# Side-chain changes in a minibinder against a DUF488 domain-containing protein

The target is a DUF488 domain-containing protein from Actinomycetota: MTAHHQIFEIVSVGYERRTIEEFVAILNVNRIELLVDVRLNPISRKRGFSKTALARALAEVGIVYRHERSLGNPKENRDPFRLGHQSARDRYVRHLQNGASAAYGSVITLARDGRIALLCYEREHSDCHRSCILEIAQEEFPDLRVLTL

The starting design is a 92-residue minibinder: MSKVERIIRMLLGGITPEHVDDLLITVKYADFDAAEVAEAFRRLEEEAGAGEEEKRRLYRELRELAEAGETDPKVVVAKGVIAVAEINARNQ

The site on the target comprises a strand running from Val64 to Glu68, a helix bearing Lys51, Arg56 and Ala59, and a patch where Leu34 and Leu110 lie beside the acidic Glu33 and Asp113. The binder meets it mainly with its first two helices and the loop between them. Every structure here is computed, and every outcome is inferred from those structures without measurement. Each variant is compared with its parent, the best design up to that point.

## 1. R6D/R9K/E18N

In the binder's first helix, Arg6 rests on the target's Gly62, while Arg9 pairs with the target's Glu33 and hydrogen-bonds to its Leu110 backbone. The binder's Glu18 lies near the like-charged target Glu68. The variant underperforms badly in silico and has no reliable pose. Lysine may be unable to reproduce arginine's hydrogen bonding, although any of these mutations could be responsible.

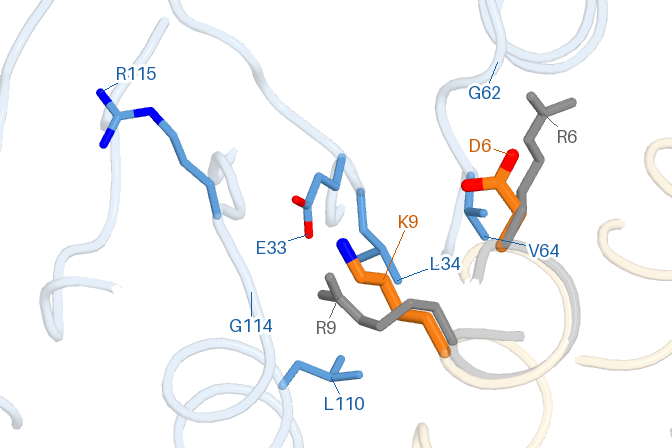
R9K and R6D on the parent's pose near Glu33, Leu34 and Gly62, with old side chains gray, new ones orange and target residues blue. These views use one predicted model apiece and draw its polar contacts as dashes; some don't hold up in repeat predictions, and the text doesn't count them.

## 2. I15F/D22L

The binder's loop residue Ile15 touches the target's Arg66, and Asp22, in the second helix, forms a salt bridge with the target's Lys51. A large loss is predicted, with no dependable placement of the binder. Added loop bulk and the missing charge pair are both possible causes.

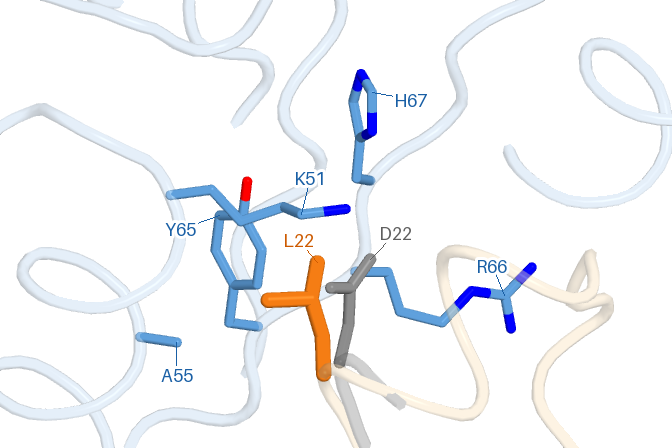
D22L on the parent's pose, beside the target's Lys51 and Tyr65.

## 3. H19N/L23F

His19 and Leu23 of the second helix both lie against the target's Arg66, and His19 also hydrogen-bonds to the target's Glu68. These mutations are expected to hurt severely. No trustworthy complex emerges; asparagine may fall short of Glu68, or phenylalanine may crowd the strand.

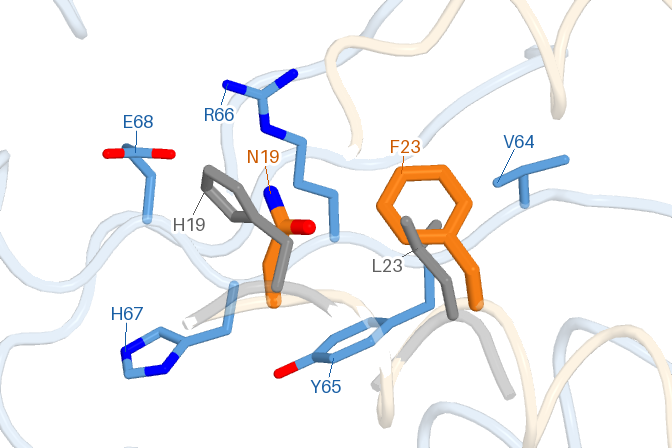
H19N and L23F along the target's Val64 to Glu68.

## 4. M1K/R6T

The binder's terminal Met1 contacts the target's Glu33, and Arg6 contacts its Gly62. This variant outperforms the parent in silico by a wide margin and replaces it.

The binder shifts, so that Thr6 meets Glu33 and Lys1 grazes the target's Asp113. Binder Ile7 gains the target's Gly62 and Val64, and binder Lys3 hydrogen-bonds to the Val61 backbone, while the Arg9 salt bridge disappears. A smaller residue at position 6 may let the helix reseat, though neither mutation is tested alone.

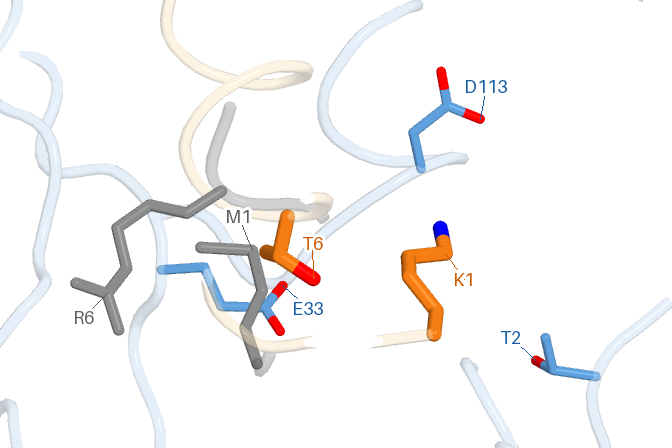
M1K and R6T near the target's Glu33 and Asp113, with the old binder laid onto the new pose.

## 5. K1M/Y29L/A30M

The binder's Lys1 and Ala30 only brush the target's Asp113 and Ala59, respectively, while Tyr29 lies against the target's Arg56. The variant is expected to be a much weaker binder. Leu29 reaches Arg56 and Ala59, and Met30 reaches the target's Gly62, but the pose moves and the Lys3 hydrogen bond and Ile7–Gly62 contact vanish. Met30 may displace the first helix from Gly62.

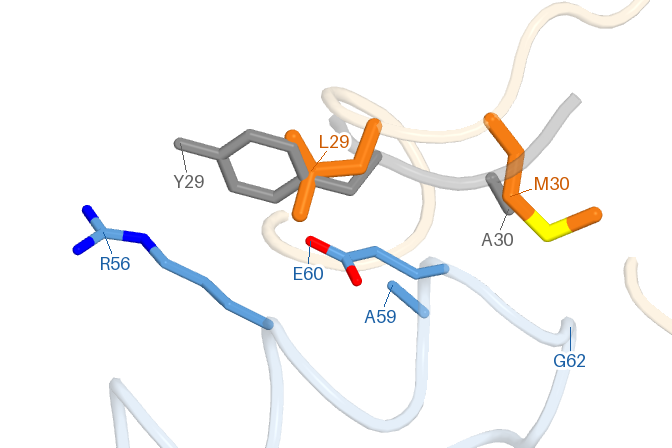
Y29L and A30M facing the target's Arg56, Ala59 and Gly62.

## 6. K1E/L11M/I15V

The binder's Leu11 sits on the target's Val64, while Lys1 and Ile15 lightly touch its Asp113 and Arg66. The predicted loss is large, and the pose becomes uncertain. Glu1 would bring negative charge toward the target's Glu33 and Asp113, a plausible but unisolated cause.

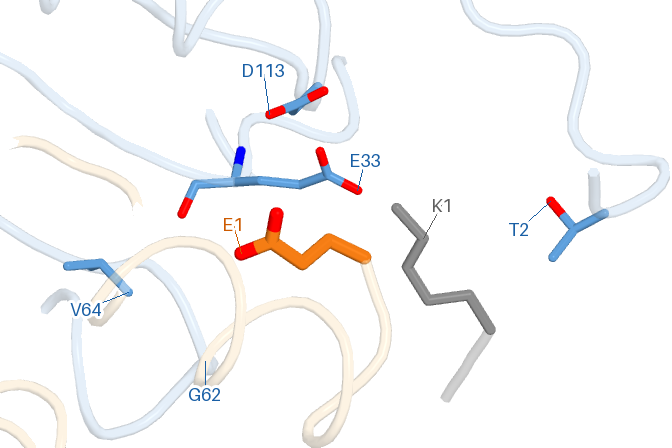
K1E on the parent's pose, near the target's Glu33 and Asp113.

## 7. G14S/H19K/D22M

The binder's Gly14 skims the target's Arg66 and Ser106, while His19 and Asp22 engage its Glu68 and Lys51. In silico the variant underperforms heavily, yielding no credible pose. Altering both polar contacts while restricting a loop glycine may be too much at once.

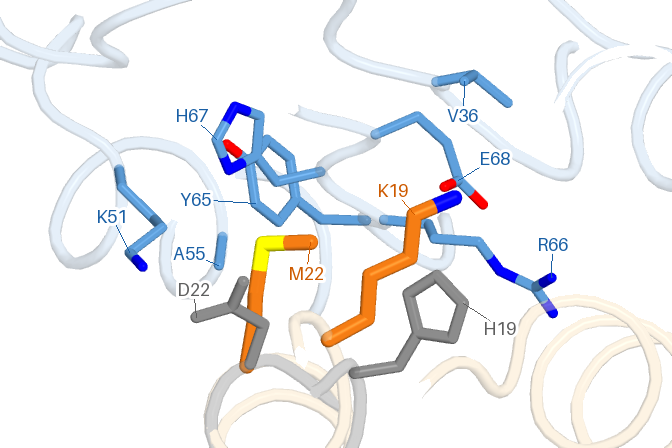
H19K and D22M on the parent's pose, with the target's Lys51, Arg66 and Glu68.

## 8. H19S/D22E/R43Q

The binder's His19 and Asp22 again start with target partners Glu68 and Lys51; Arg43, in the third helix, makes no lasting contact. The combination is expected to hurt. Glu22 keeps the salt bridge and reaches the target's His67 backbone, but Ser19 loses touch with the target, making the missing histidine the likelier cause.

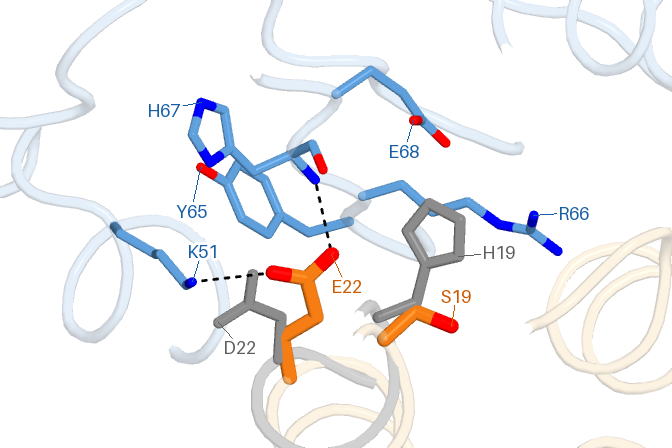
D22E and H19S beside the target's Lys51, His67 and Glu68.

## 9. T6E/I7V/I15T

The binder's Thr6 contacts the target's Glu33, Ile7 covers its Gly62 and Val64, and Ile15 grazes its Arg66. Predicted binding is essentially unchanged, so the parent stays. Val7 and Thr15 preserve the old contacts, and Glu6 is tolerated despite the like charge of Glu33. These positions appear to have some latitude.

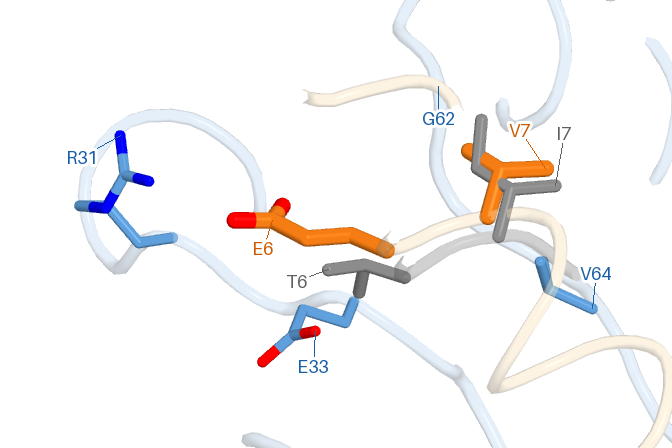
I7V and T6E near the target's Glu33, Gly62 and Val64.

## 10. I7V/G13A/Y29Q

The binder's Ile7 lies on the target's Gly62 and Val64, Gly13 hydrogen-bonds through its backbone to the target's Arg66, and Tyr29 rests on Arg56. A weaker binder is expected. Ala13 keeps the bond and adds the target's Leu110, Gln29 bonds to the Arg56 backbone, and Val7 loosens. Since valine was tolerated in variant 9, the lost glycine or aromatic ring is more suspect.

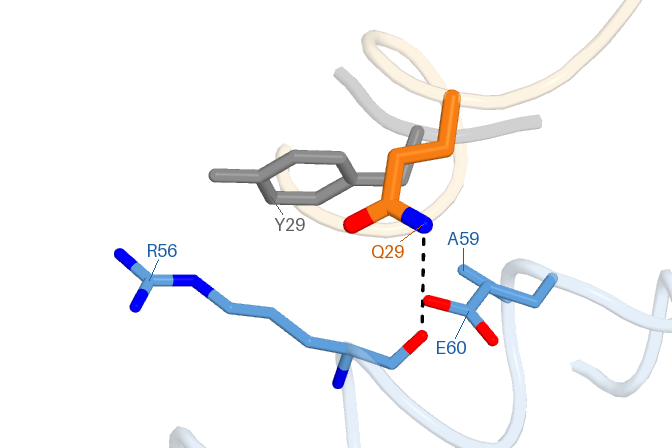
Y29Q beside the target's Arg56, Ala59 and Glu60.

## 11. G13A/A30N

The binder's Gly13 bonds to the target's Arg66, and Ala30 just reaches its Ala59. The result is a predicted loss. Ala13 retains its bond and Asn30 adds one to the Ala59 backbone, yet binder Ile7 leaves the target's Val64 and binder Thr26 leaves Ala59. Thr26 also lost this contact in variant 10, suggesting that a methyl group at position 13 disturbs the fit.

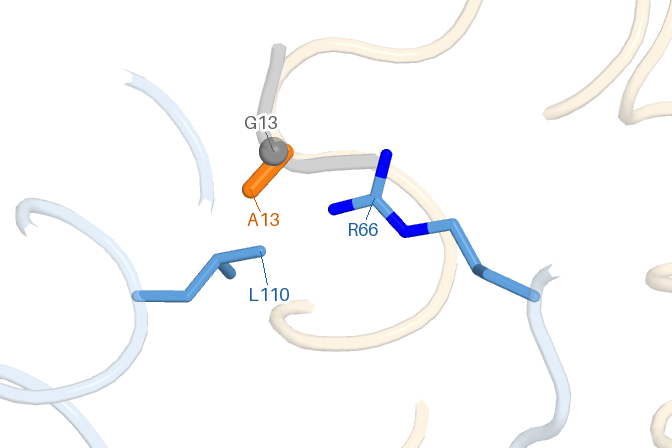
G13A with the target's Arg66 and Leu110.

## 12. D22K/R43I

The binder's Asp22 pairs with the target's Lys51, whereas Arg43 has no stable target partner. The variant underperforms sharply in silico and cannot be placed with confidence. Repulsion between Lys22 and Lys51 is the simplest inference, although Ile43 could affect the binder's fold.

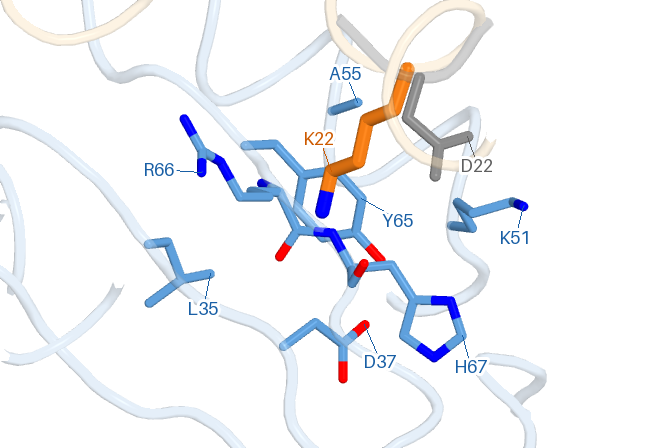
D22K on the parent's pose, near the target's Lys51 and Tyr65.

## 13. K1R/D22Y

The binder's Lys1 is at the fringe of the target's Asp113, and Asp22 contacts its Lys51 and Tyr65. Together the mutations are expected to hurt greatly. Arg1 forms salt bridges with the target's Glu33 and Asp113, and Tyr22 hydrogen-bonds to its Thr52. However, the Lys51 salt bridge goes, as does the packing of binder His19 on Glu68 and Ile25 on Thr52. The bulky ring may push the second helix out of position.

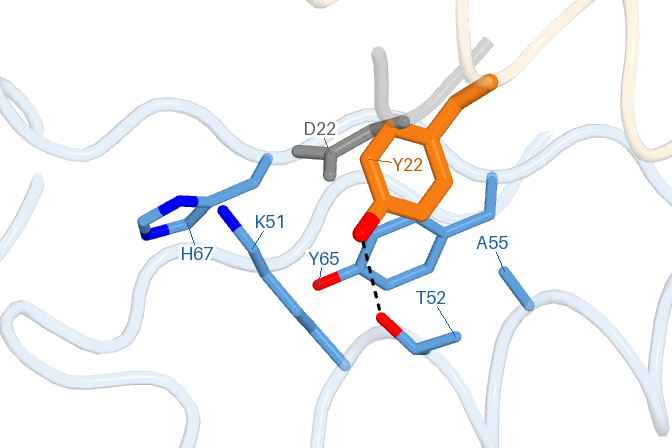
D22Y among the target's Lys51, Thr52, Ala55 and Tyr65.

## 14. I7M/M10F/D22E

The binder's Ile7 touches the target's Gly62 and Val64, Met10 occupies the target patch around Leu34, Val64 and Leu110, and Asp22 pairs with Lys51. The variant is expected to be a stronger binder and becomes the parent.

Met7 keeps only Gly62, while Phe10 extends to the target's Ile116. Glu22 retains the salt bridge and, like binder His19, bonds to the target's His67 backbone. Binder Lys1 now pairs with Asp113. Fuller hydrophobic packing and longer polar reach may both contribute, but their effects cannot be separated.

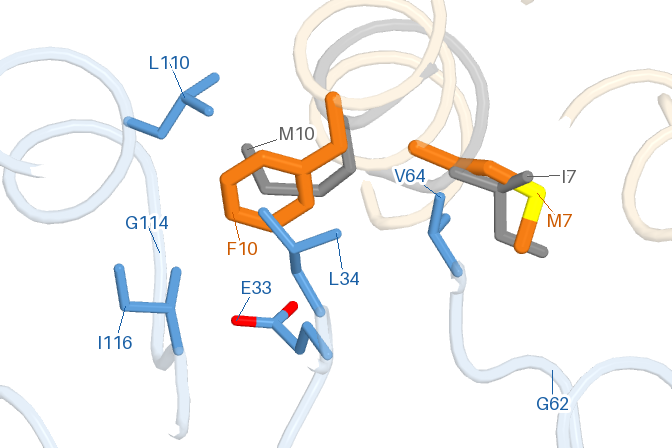
M10F and I7M against the target's Leu34, Gly62, Val64, Leu110 and Ile116.

## 15. F10M/E22I

The binder's Phe10 fills the hydrophobic patch, and Glu22 links the target's Lys51 and His67. Neither a gain nor a loss is predicted, and the parent is kept. Met10 still covers the target's Leu34, Val64 and Leu110, while Ile22 lies against its Lys51, Ala55 and Tyr65. Packing can apparently stand in for the salt bridge here, and the phenyl ring is not indispensable.

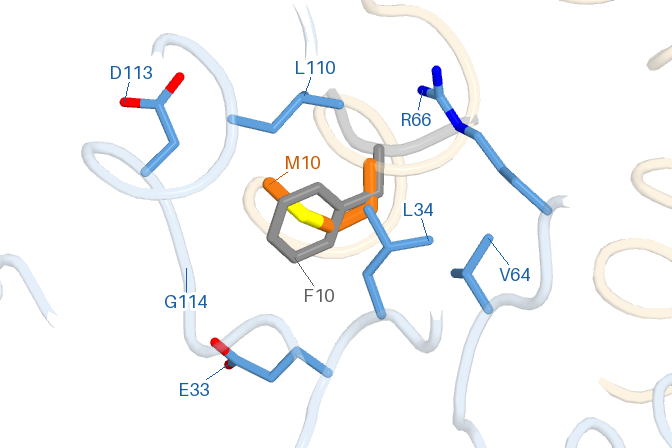
F10M with the target's Leu34, Val64 and Leu110.

## 16. E18Q/E22D

The binder's Glu18 has no persistent contact, while Glu22 reaches the target's Lys51, Tyr65, Arg66 and His67. The variant matches the parent in silico without replacing it. Gln18 stays free and Asp22 keeps only Lys51, while binder Lys3 regains the target's Val61 backbone. Glutamate's extra reach therefore seems dispensable.

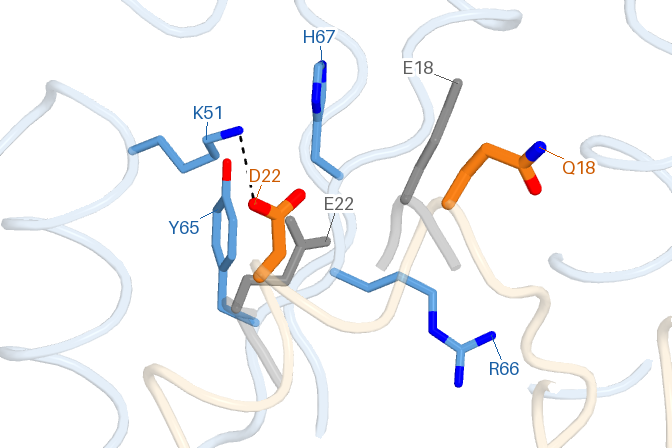
E22D and E18Q, with the target's Lys51, Tyr65 and His67.

## 17. F10V/L11I

The binder's Phe10 spans the target patch from Leu34 to Ile116, and Leu11 brushes the target's Val64 and Arg66. This variant underperforms in silico. Ile11 settles on Val64, but Val10 packs only against Leu34 and Val64, and the Lys1–Asp113 salt bridge is lost. Valine is probably too short to cover a patch that both methionine and phenylalanine span.

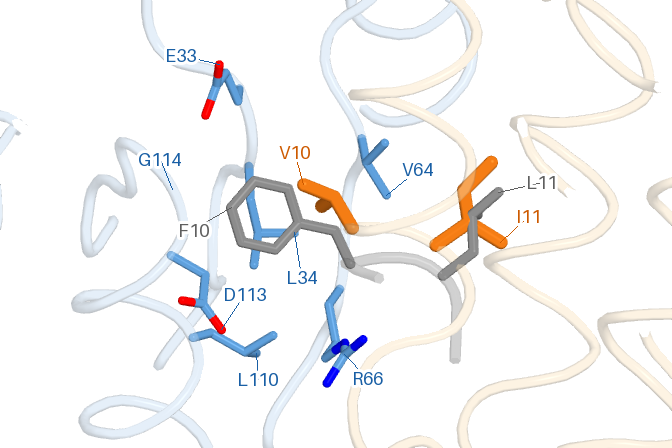
F10V and L11I near the target's Leu34, Val64 and Leu110.

## The final design and the target's preferences

The best design is variant 14, which carries M1K/R6T/I7M/M10F/D22E and is expected to be a much stronger binder than the start, with a confidently modelled interface: KSKVETMIRFLLGGITPEHVDELLITVKYADFDAAEVAEAFRRLEEEAGAGEEEKRRLYRELRELAEAGETDPKVVVAKGVIAVAEINARNQ

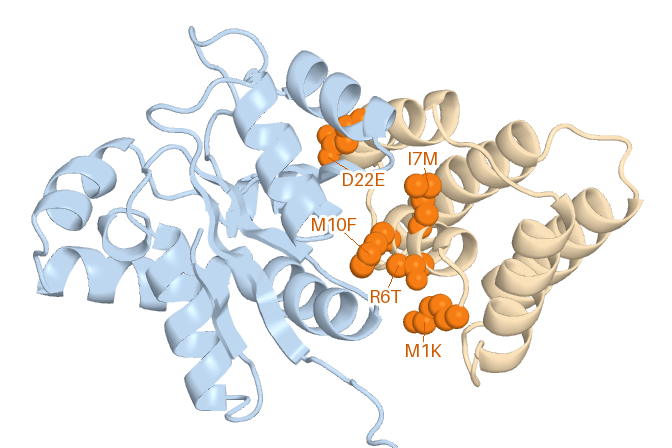
The final complex, with the target pale blue, the binder pale orange and side chains that differ from the start as orange spheres.

Because mutations always came in groups, preferences at single positions remain inferences. The predictions favor a large hydrophobic side chain, phenylalanine or methionine, at binder position 10, against the target's Leu34, Val64 and Leu110. Along the target's strand they favor Gly13, whose backbone bonds to Arg66, and His19, which bonds to Glu68; every variant replacing either fares worse. The same holds for Tyr29, which lies over the target's Arg56, and for Lys1, near its Asp113. Lys1 with Thr6 gives the largest predicted gain.

Binder position 22 suits aspartate or glutamate opposite the target's Lys51. Isoleucine is tolerated in one setting, although variants with leucine or methionine fare badly. The predictions argue against lysine or tyrosine there, an acid at position 1, a short side chain at position 10 and larger residues at position 30. New salt bridges and hydrogen bonds bring no reliable predicted gain when the packing of the two helices suffers.